The starting design was an 86-residue minibinder directed at a thiol-disulfide isomerase or thioredoxin from Geodermatophilaceae.

Target sequence: MNLWATWCGPCREEMPLLQDAYVQYGEQVRFLGVDTQDDPEAAGSFLADLDIGYPHVVDPSGQLLRELGVRGLPVTLVLDQTGRVKARSIGQLTADELQQLLGSVLP

Starting design: GSLESPDFRVELVDVKKEGDRYIFNLNFIRKEKTGGEPDYSMLIVVDKNGRPLETFQLGPMPSPRELALIYNLAMDFIEEELEKLR

In silico complex, binder last:
Amino acid sequence: MNLWATWCGPCREEMPLLQDAYVQYGEQVRFLGVDTQDDPEAAGSFLADLDIGYPHVVDPSGQLLRELGVRGLPVTLVLDQTGRVKARSIGQLTADELQQLLGSVLP
Amino acid sequence: GSLESPDFRVELVDVKKEGDRYIFNLNFIRKEKTGGEPDYSMLIVVDKNGRPLETFQLGPMPSPRELALIYNLAMDFIEEELEKLR
């Protein structure tokens, strides 16, 4: 689960890394983007331009970000099948950080 | 049709085929409820294989835990519904 917005530079910079992970692990791990405090049309155009293949839900009010108590984007959560947060990262992901996050739910 | 999880059941409100796209309107109801309005509603556009084609709407926005549960339930449900259309 990745919270992002088109106006967030670090969010845009990390998105290709998440797409590559989706291509590699998408049958084992479900990916969901959350377009946060953003124009849904701008988000749709951005995702299409980058050919992002995993689903994205819109959260125009930023309710999810407020509930997490986090002040900035991007935010990446790894959740188990019961919805429990197994791992969290705040800020732009590196490839190593993403690999560590995915390792928390991969066999 | 509908699917269930420990916390929610999903109900199909409507599915429309527009060319090679399927538009699902789904409701999610907490299992402790026996009636009334749905707790969440999803509008999502998918291809024939259940792959989302654009950003989708879910209202109201759930907690991170409930979002994960609803999303998993929705994807499983859509896959099953599309198999019935084969």
């Amino acid at each position: 689960m990745n919270l992002w917005a088109t106006w967030c530079g670090p969010c845009r910079e990390e998105m290709p890394l998440l797409q590559d992970a989706y291509v590699q692990y998408g049958e084992q791990v479900r990916f969901l983007g959350v377009d946060t405090q953003d124009d849904p049309e701008a988000a749709g155009s951005f995702l299409a331009d980058l050919d992002i293949g995993y689903p994205h839900v819109v959260d125009p009010s930023g309710q999810l970000l407020r509930e997490l108590g986090v002040r900035g984007l991007p935010v990446t959560l790894v959740l188990d099948q019961t919805g429990r947060v197994k791992a969290r990262s705040i800020g732009q992901l590196t490839a190593d950080e993403l690999q560590q996050l995915l390792g928390s739910v991969l066999p | 049709g509908s699917l269930e999880s420990p916390d929610f059941r999903v109900e199909l409100v409507d599915v429309k085929k527009e060319g090679d796209r399927y538009i699902f309107n789904l409701n999610f109801i907490r299992k402790e409820k026996t009636g009334g309005e749905p707790d969440y509603s999803m509008l999502i556009v998918v291809d024939k294989n259940g792959r989302p084609l654009e950003t989708f709407q879910l209202g109201p926005m759930p907690s991170p835990r409930e979002l994960a549960l609803i999303y998993n339930l929705a994807m499983d449900f859509i896959e099953e519904e599309l198999e019935k259309l084969r």

All structures and binding effects described here were computed rather than measured.

The binder's fifth strand lay along a target strand, with F56 forming backbone hydrogen bonds to target H56 and V58. In the following loop, M61 gripped target Q63. The binder's helix then laid P64, L67, A68 and Y71 over a greasy surface including target M1, L32, L64, L68 and L79, while N72 and D76 held target R30.

Each variant was compared with the baseline, the best design up to that point. Residues belong to the binder unless marked as the target's.

## Variant 1

T55→K + S63→D + P64→W gave a large loss in predicted affinity. Tryptophan reached target L77, L79 and V85 but left target L64. K55 gave up packing on target V58, and F56 lost its backbone bond to that residue. The bulky ring may have disturbed the strand pairing, though the other replacements could share the blame.

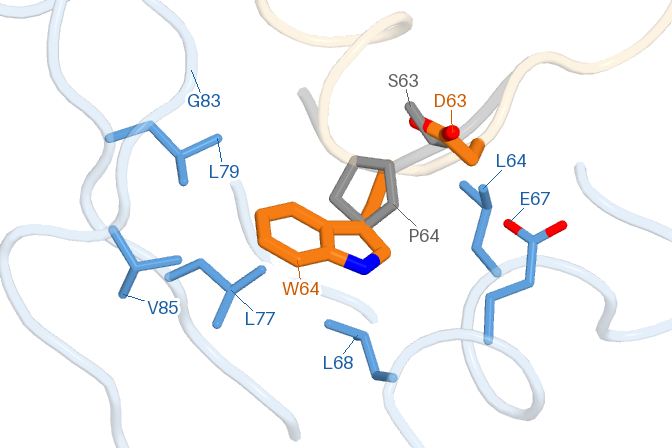
P64→W and S63→D near target L64, E67, L68 and L79, with old side chains gray, new ones orange and target residues blue. The close-ups each come from a single predicted structure, whose polar contacts are dashed; the description keeps to bonds found in a majority of the models.

## Variant 2

For P52→V + A68→Y, modelled binding was much lower. Valine kept proline's contact with target P55, and tyrosine added target M1. However, F56 lost its packing on target L32 and P55 and its backbone bond to target H56, so a local gain apparently came at the strand's expense.

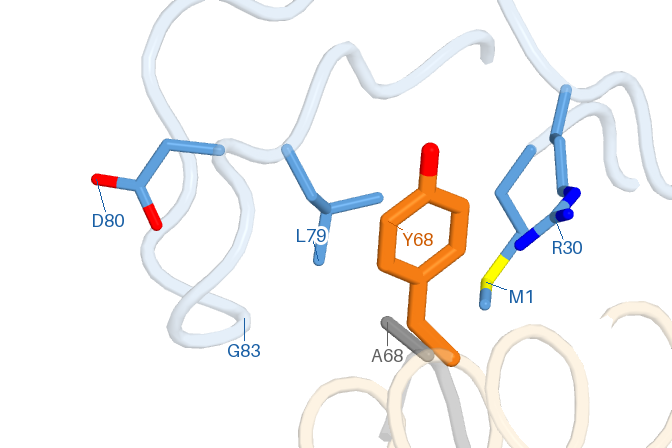
A68→Y beside target M1, R30 and L79.

## Variant 3

R51→K + S63→D + R65→E + L67→W was predicted to leave the binder holding far less tightly. No reliable complex emerged. L67 had rested on target M1 and L32, where tryptophan may have been too large, and glutamate could not donate the side-chain hydrogen bond that arginine can offer the target T82 backbone.

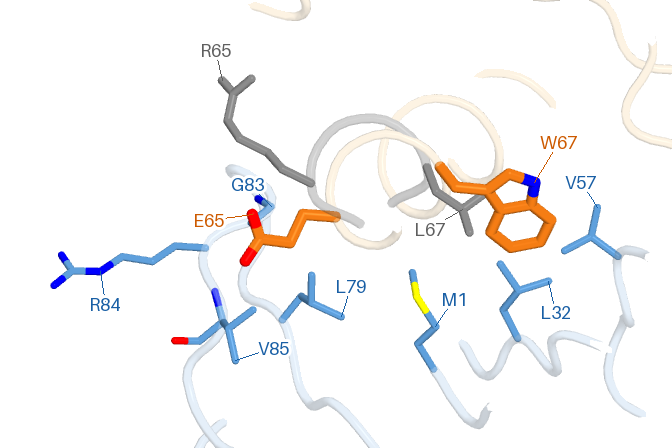
L67→W and R65→E, laid onto the earlier design's pose, near target M1, L32 and G83.

## Variant 4

The Q57→M + P62→V + L69→I variant looked like a long step backward in the models. Positions 57 and 62 only grazed the target before and after, while isoleucine loosened the contact with target T82. F56 again lost its hold on target L32, P55 and H56, for reasons these small local changes did not make clear.

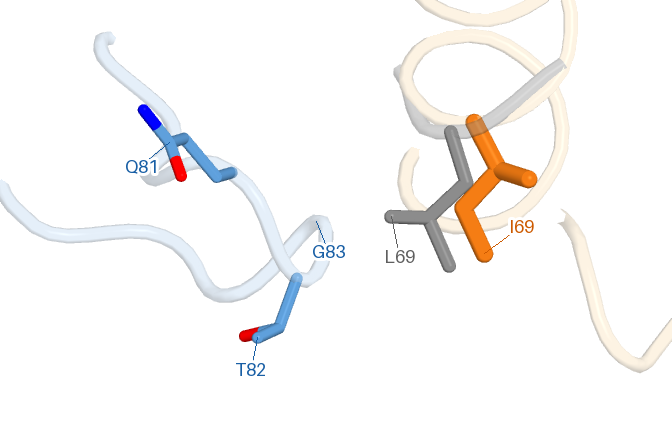
L69→I beside target Q81, T82 and G83.

## Variant 5

The computed consequence of R51→N + M61→N + L69→H was a large loss. The binder could not be placed with confidence. M61 had packed on target V57, D59 and Q63, and L69 on target T82, so making both polar plausibly removed useful nonpolar contact.

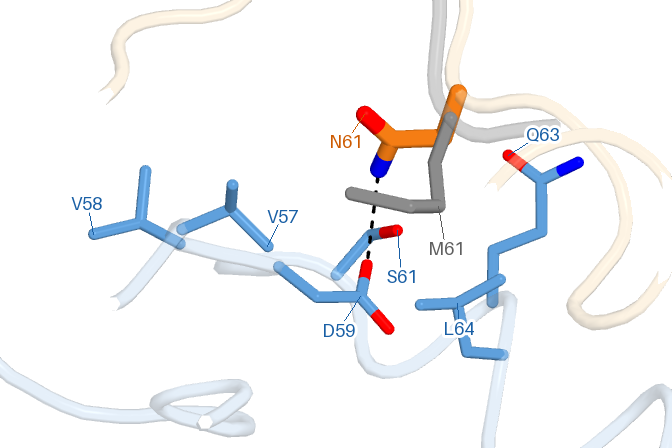
M61→N near target V57, D59 and Q63.

## Variant 6

Modelling suggested that, with L67→K + A68→Y, the binder lost much of its affinity. Its position on the target became uncertain. Lysine brought a charge to a site facing target M1 and L32, and burying an unpaired charge is costly. Tyrosine may also have crowded target L79.

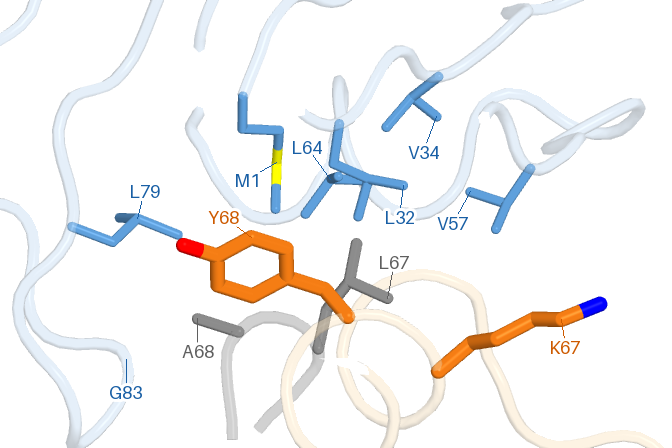
A68→Y and L67→K near target M1, L32 and L79.

## Variant 7

F56→L + P64→G brought a loss in predicted affinity. Leucine no longer packed on target L32 or H56, and the backbone bond to target V58 disappeared. Glycine gained a backbone bond to target E67 but had no side chain to cover target L64 and L68. P62 gained a bond to target Q63, apparently too little to offset this and the packing M61 lost.

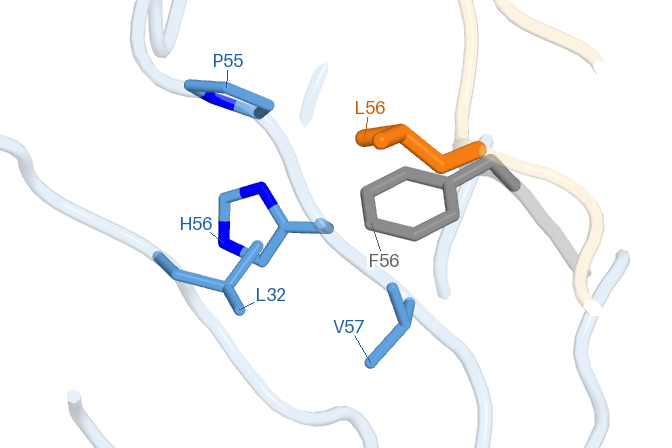
F56→L near target L32, P55, H56 and V57.

## Variant 8

For R51→H + P64→G + R65→M, computed binding was far lower. H51 lost a faint contact with target G53, and glycine merely skimmed the hydrophobic patch. Methionine still lay on target G83 but dropped the hydrogen bond to target T82. Y71 also lost its bond to target F31, suggesting a less firmly anchored helix.

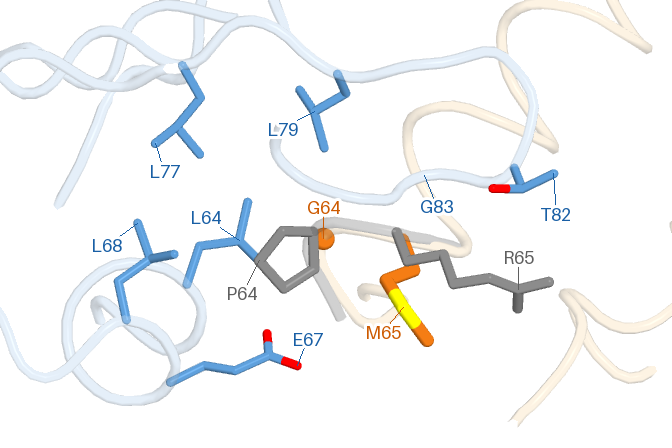
P64→G and R65→M near target L64, L68, T82 and G83.

## Variant 9

L58→A + A68→I + L69→R was expected to weaken binding greatly. The models settled on no dependable arrangement. L58 had hardly met the target, though trimming it could have affected the binder's own packing. The other replacements put a branched side chain by target L79 and a charge by target T82.

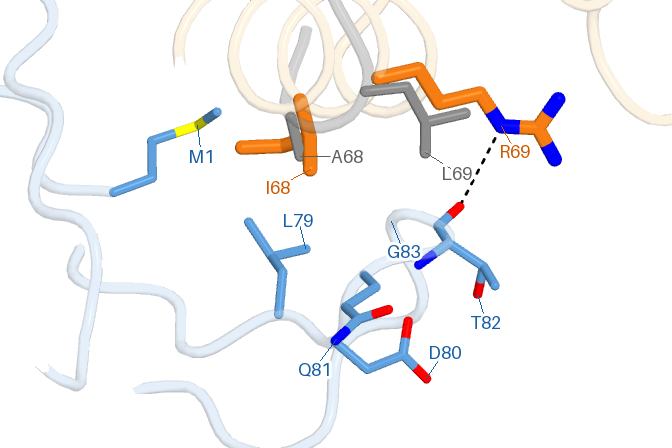
A68→I and L69→R near target L79, T82 and G83.

## Variant 10

The Q57→F + S63→T + L67→M + L69→R variant looked much worse by prediction. It too lacked a trustworthy pose. Positions 57 and 63 had been peripheral, making the two leucines, which had packed on target M1, L32 and T82, the likelier source of trouble.

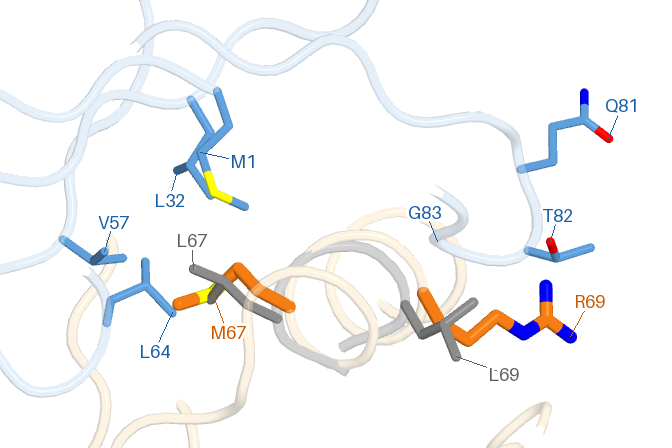
L67→M and L69→R near target M1, L32 and T82.

## Variant 11

The modelled effect of Q57→K + P64→V was a gain. Lysine only brushed target V58, as glutamine had. Valine kept target L68, let go of target L64 and added target M1, E67, L77 and L79. Unlike proline, it has a backbone NH, and it formed a backbone bond to target E67. This mix of compact packing and hydrogen bonding probably explained the gain, although valine was not tested alone. Both replacements entered the baseline.

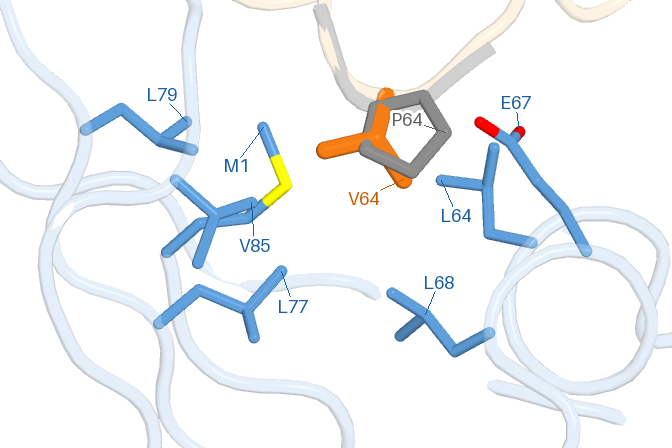
P64→V among target M1, E67, L68, L77 and L79.

## Variant 12

Modelling suggested that, with T55→P + F56→D + M75→F, the binder gained affinity. Aspartate surrendered most of the ring's packing but kept both backbone bonds to target H56 and V58. P55 moved onto target G44, and F75 packed on target P55, which methionine had scarcely reached.

Nearby, L67 and Y71 settled on target V57, Y71 left target R30 and F31, and R51 bonded to the target D51 backbone. The interface seemed to have reseated itself, with no single replacement identifiable as the cause. All three were carried forward.

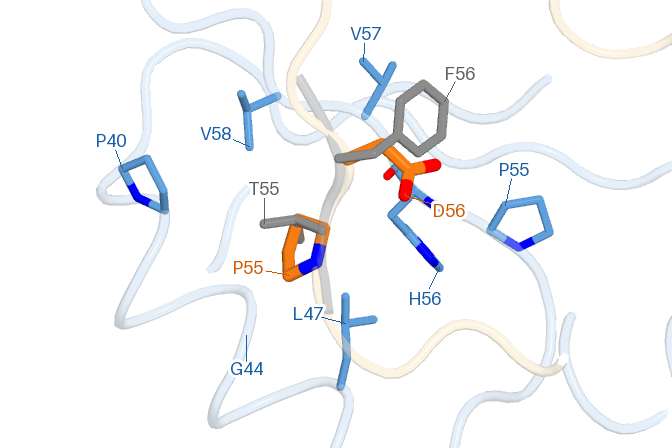
F56→D and T55→P near target G44, H56, V57 and V58.

## Variant 13

A68→N + N72→D + F75→H + D76→L gave a steep drop in predicted affinity. No convincing complex formed. Leucine removed the salt bridge to target R30, which the new aspartate at 72 apparently could not make up for, and histidine put a more polar ring in place of the one resting on target P55.

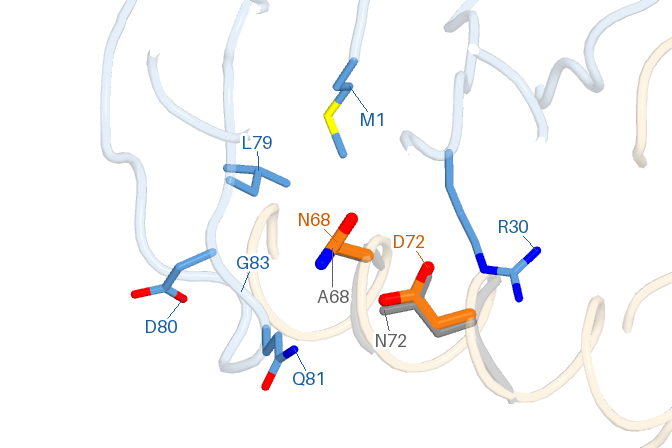
A68→N and N72→D near target M1, R30 and L79.

## Variant 14

For P52→T + A68→I + D76→K, modelled binding was lower. Threonine still met target P55. Isoleucine packed on target M1, L79 and G83, but V64 lost target L77 and L79, as if the two side chains competed for room. Lysine, sharing the charge of target R30, replaced the salt bridge with no lasting contact.

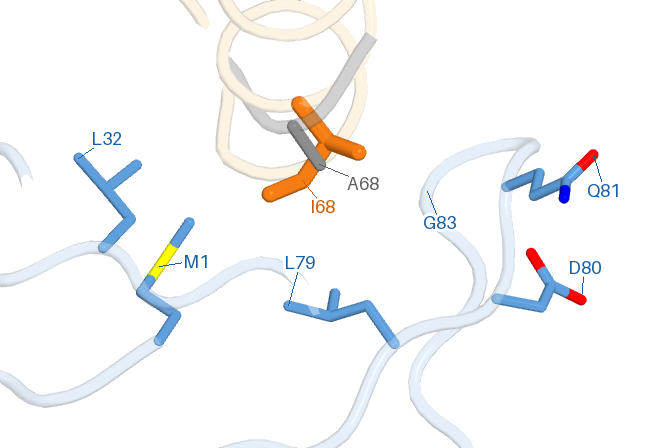
A68→I near target M1, L79 and G83.

## Variant 15

V64→M + A68→Y was predicted to leave the binder holding less tightly. Methionine kept the backbone bond to target E67 but lost target L79, which tyrosine now covered along with target Q81 and G83. L69 came off target T82 and D56 stopped packing on target H56, suggesting that the added bulk shifted the binder.

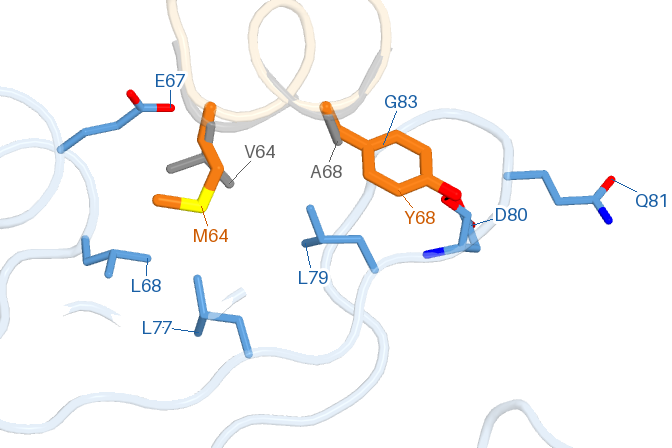
V64→M and A68→Y near target E67, L68, L79 and G83.

## Variant 16

The V64→K + F75→H variant looked like a major setback in the models. Its docking was unreliable. Lysine put a charge where valine had nestled among target M1, L68, L77 and L79, probably the heavier cost, while histidine made the contact site for target P55 more polar.

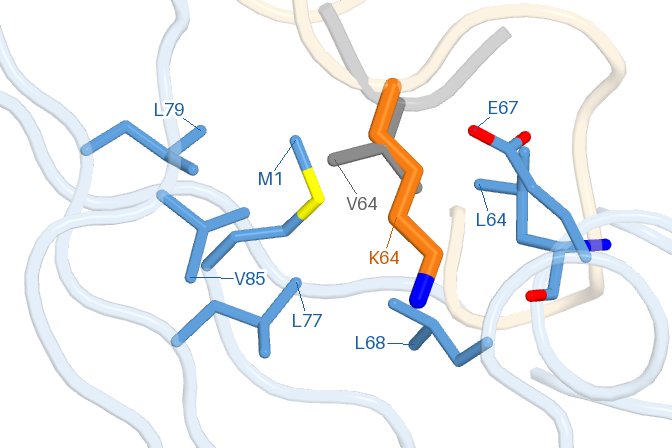
V64→K, laid onto the earlier design's pose, among target M1, L68, L77 and L79.

## Variant 17

The computed consequence of N27→F + M42→F + L43→R + I44→A was a gain. These positions, on the binder's third and fourth strands, made no lasting target contact before or after. Contacts therefore did not explain the result, and an effect on the binder's own fold was only a possibility. All four joined the baseline.

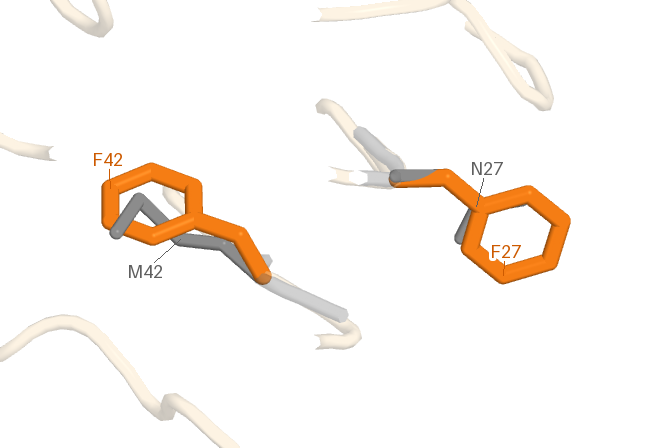
N27→F and M42→F, with no target residue close enough to be drawn.

## Variant 18

Modelling suggested that, with D56→F + S63→H + D76→E, the binder lost a great deal of affinity. The restored phenylalanine regained target L32 and V57, Y71 returned to target R30 and F31, and position 63 stayed marginal. But R51 lost its salt bridge to target D51 and its bonds to the target D51 and I52 backbone. Glutamate, despite keeping the charge, failed to hold target R30. These polar losses probably outweighed the recovered packing.

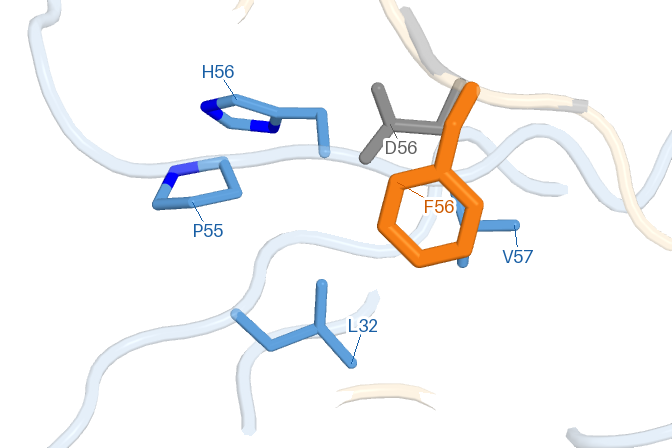
D56→F near target L32, P55, H56 and V57.

## Variant 19

D56→T + L67→F + A68→R brought a large loss in predicted affinity. Threonine preserved the strand pairing, phenylalanine met the same target residues as leucine, and arginine packed on target L79 and G83 and bonded to the target D80 backbone. Yet R51 again lost its links to target D51 and I52. This happened both times D56 was replaced, hinting that aspartate helped position R51.

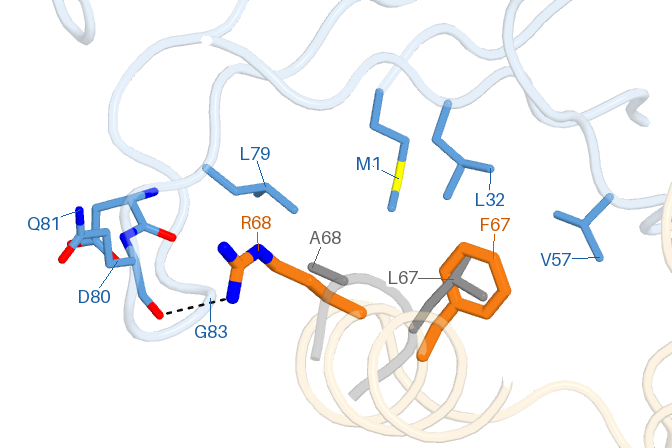
L67→F and A68→R near target M1, L32, L79 and D80.

## What the predictions favor

The best design overall was variant 17, which carried N27→F + M42→F + L43→R + I44→A + T55→P + F56→D + Q57→K + P64→V + M75→F. It was predicted to bind far better than the starting design, with a confidently modelled interface.

Final design: GSLESPDFRVELVDVKKEGDRYIFNLFFIRKEKTGGEPDYSFRAVVDKNGRPLEPDKLGPMPSVRELALIYNLAFDFIEEELEKLR

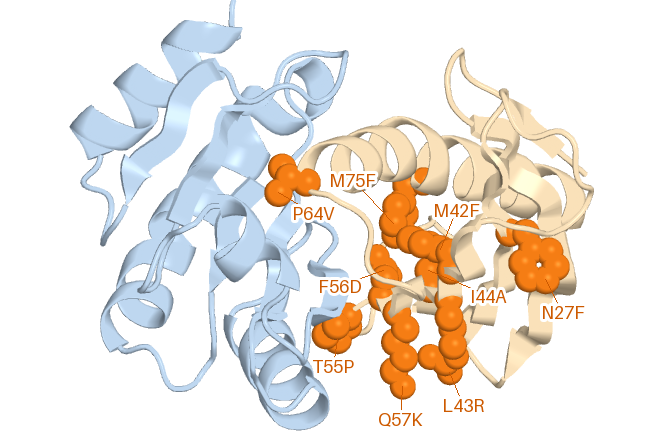
The whole final complex, with the target pale blue, the binder pale orange and side chains that differ from the start shown as orange spheres.

Since replacements always came in groups, the preferences at each position remained inferences. The predictions favored backbone pairing between position 56 and target H56 and V58, with aspartate there and proline at 55. They also favored a salt bridge on each flank, from R51 to target D51 and from D76 to target R30.

Between these, the target's hydrophobic surface was best met by compact valine at 64, leucine at 67, and aromatic Y71 and F75 over target P55. M61 on target Q63, R65 and L69 on target T82, and N72 on target R30 completed the interface.

The models argued against enlarging A68, making position 64 bulky, charged or glycine, and replacing L67, L69 or D76, even with similar residues. Extra contacts at one side chain repeatedly failed to pay when the strand pairing or a salt bridge was lost elsewhere.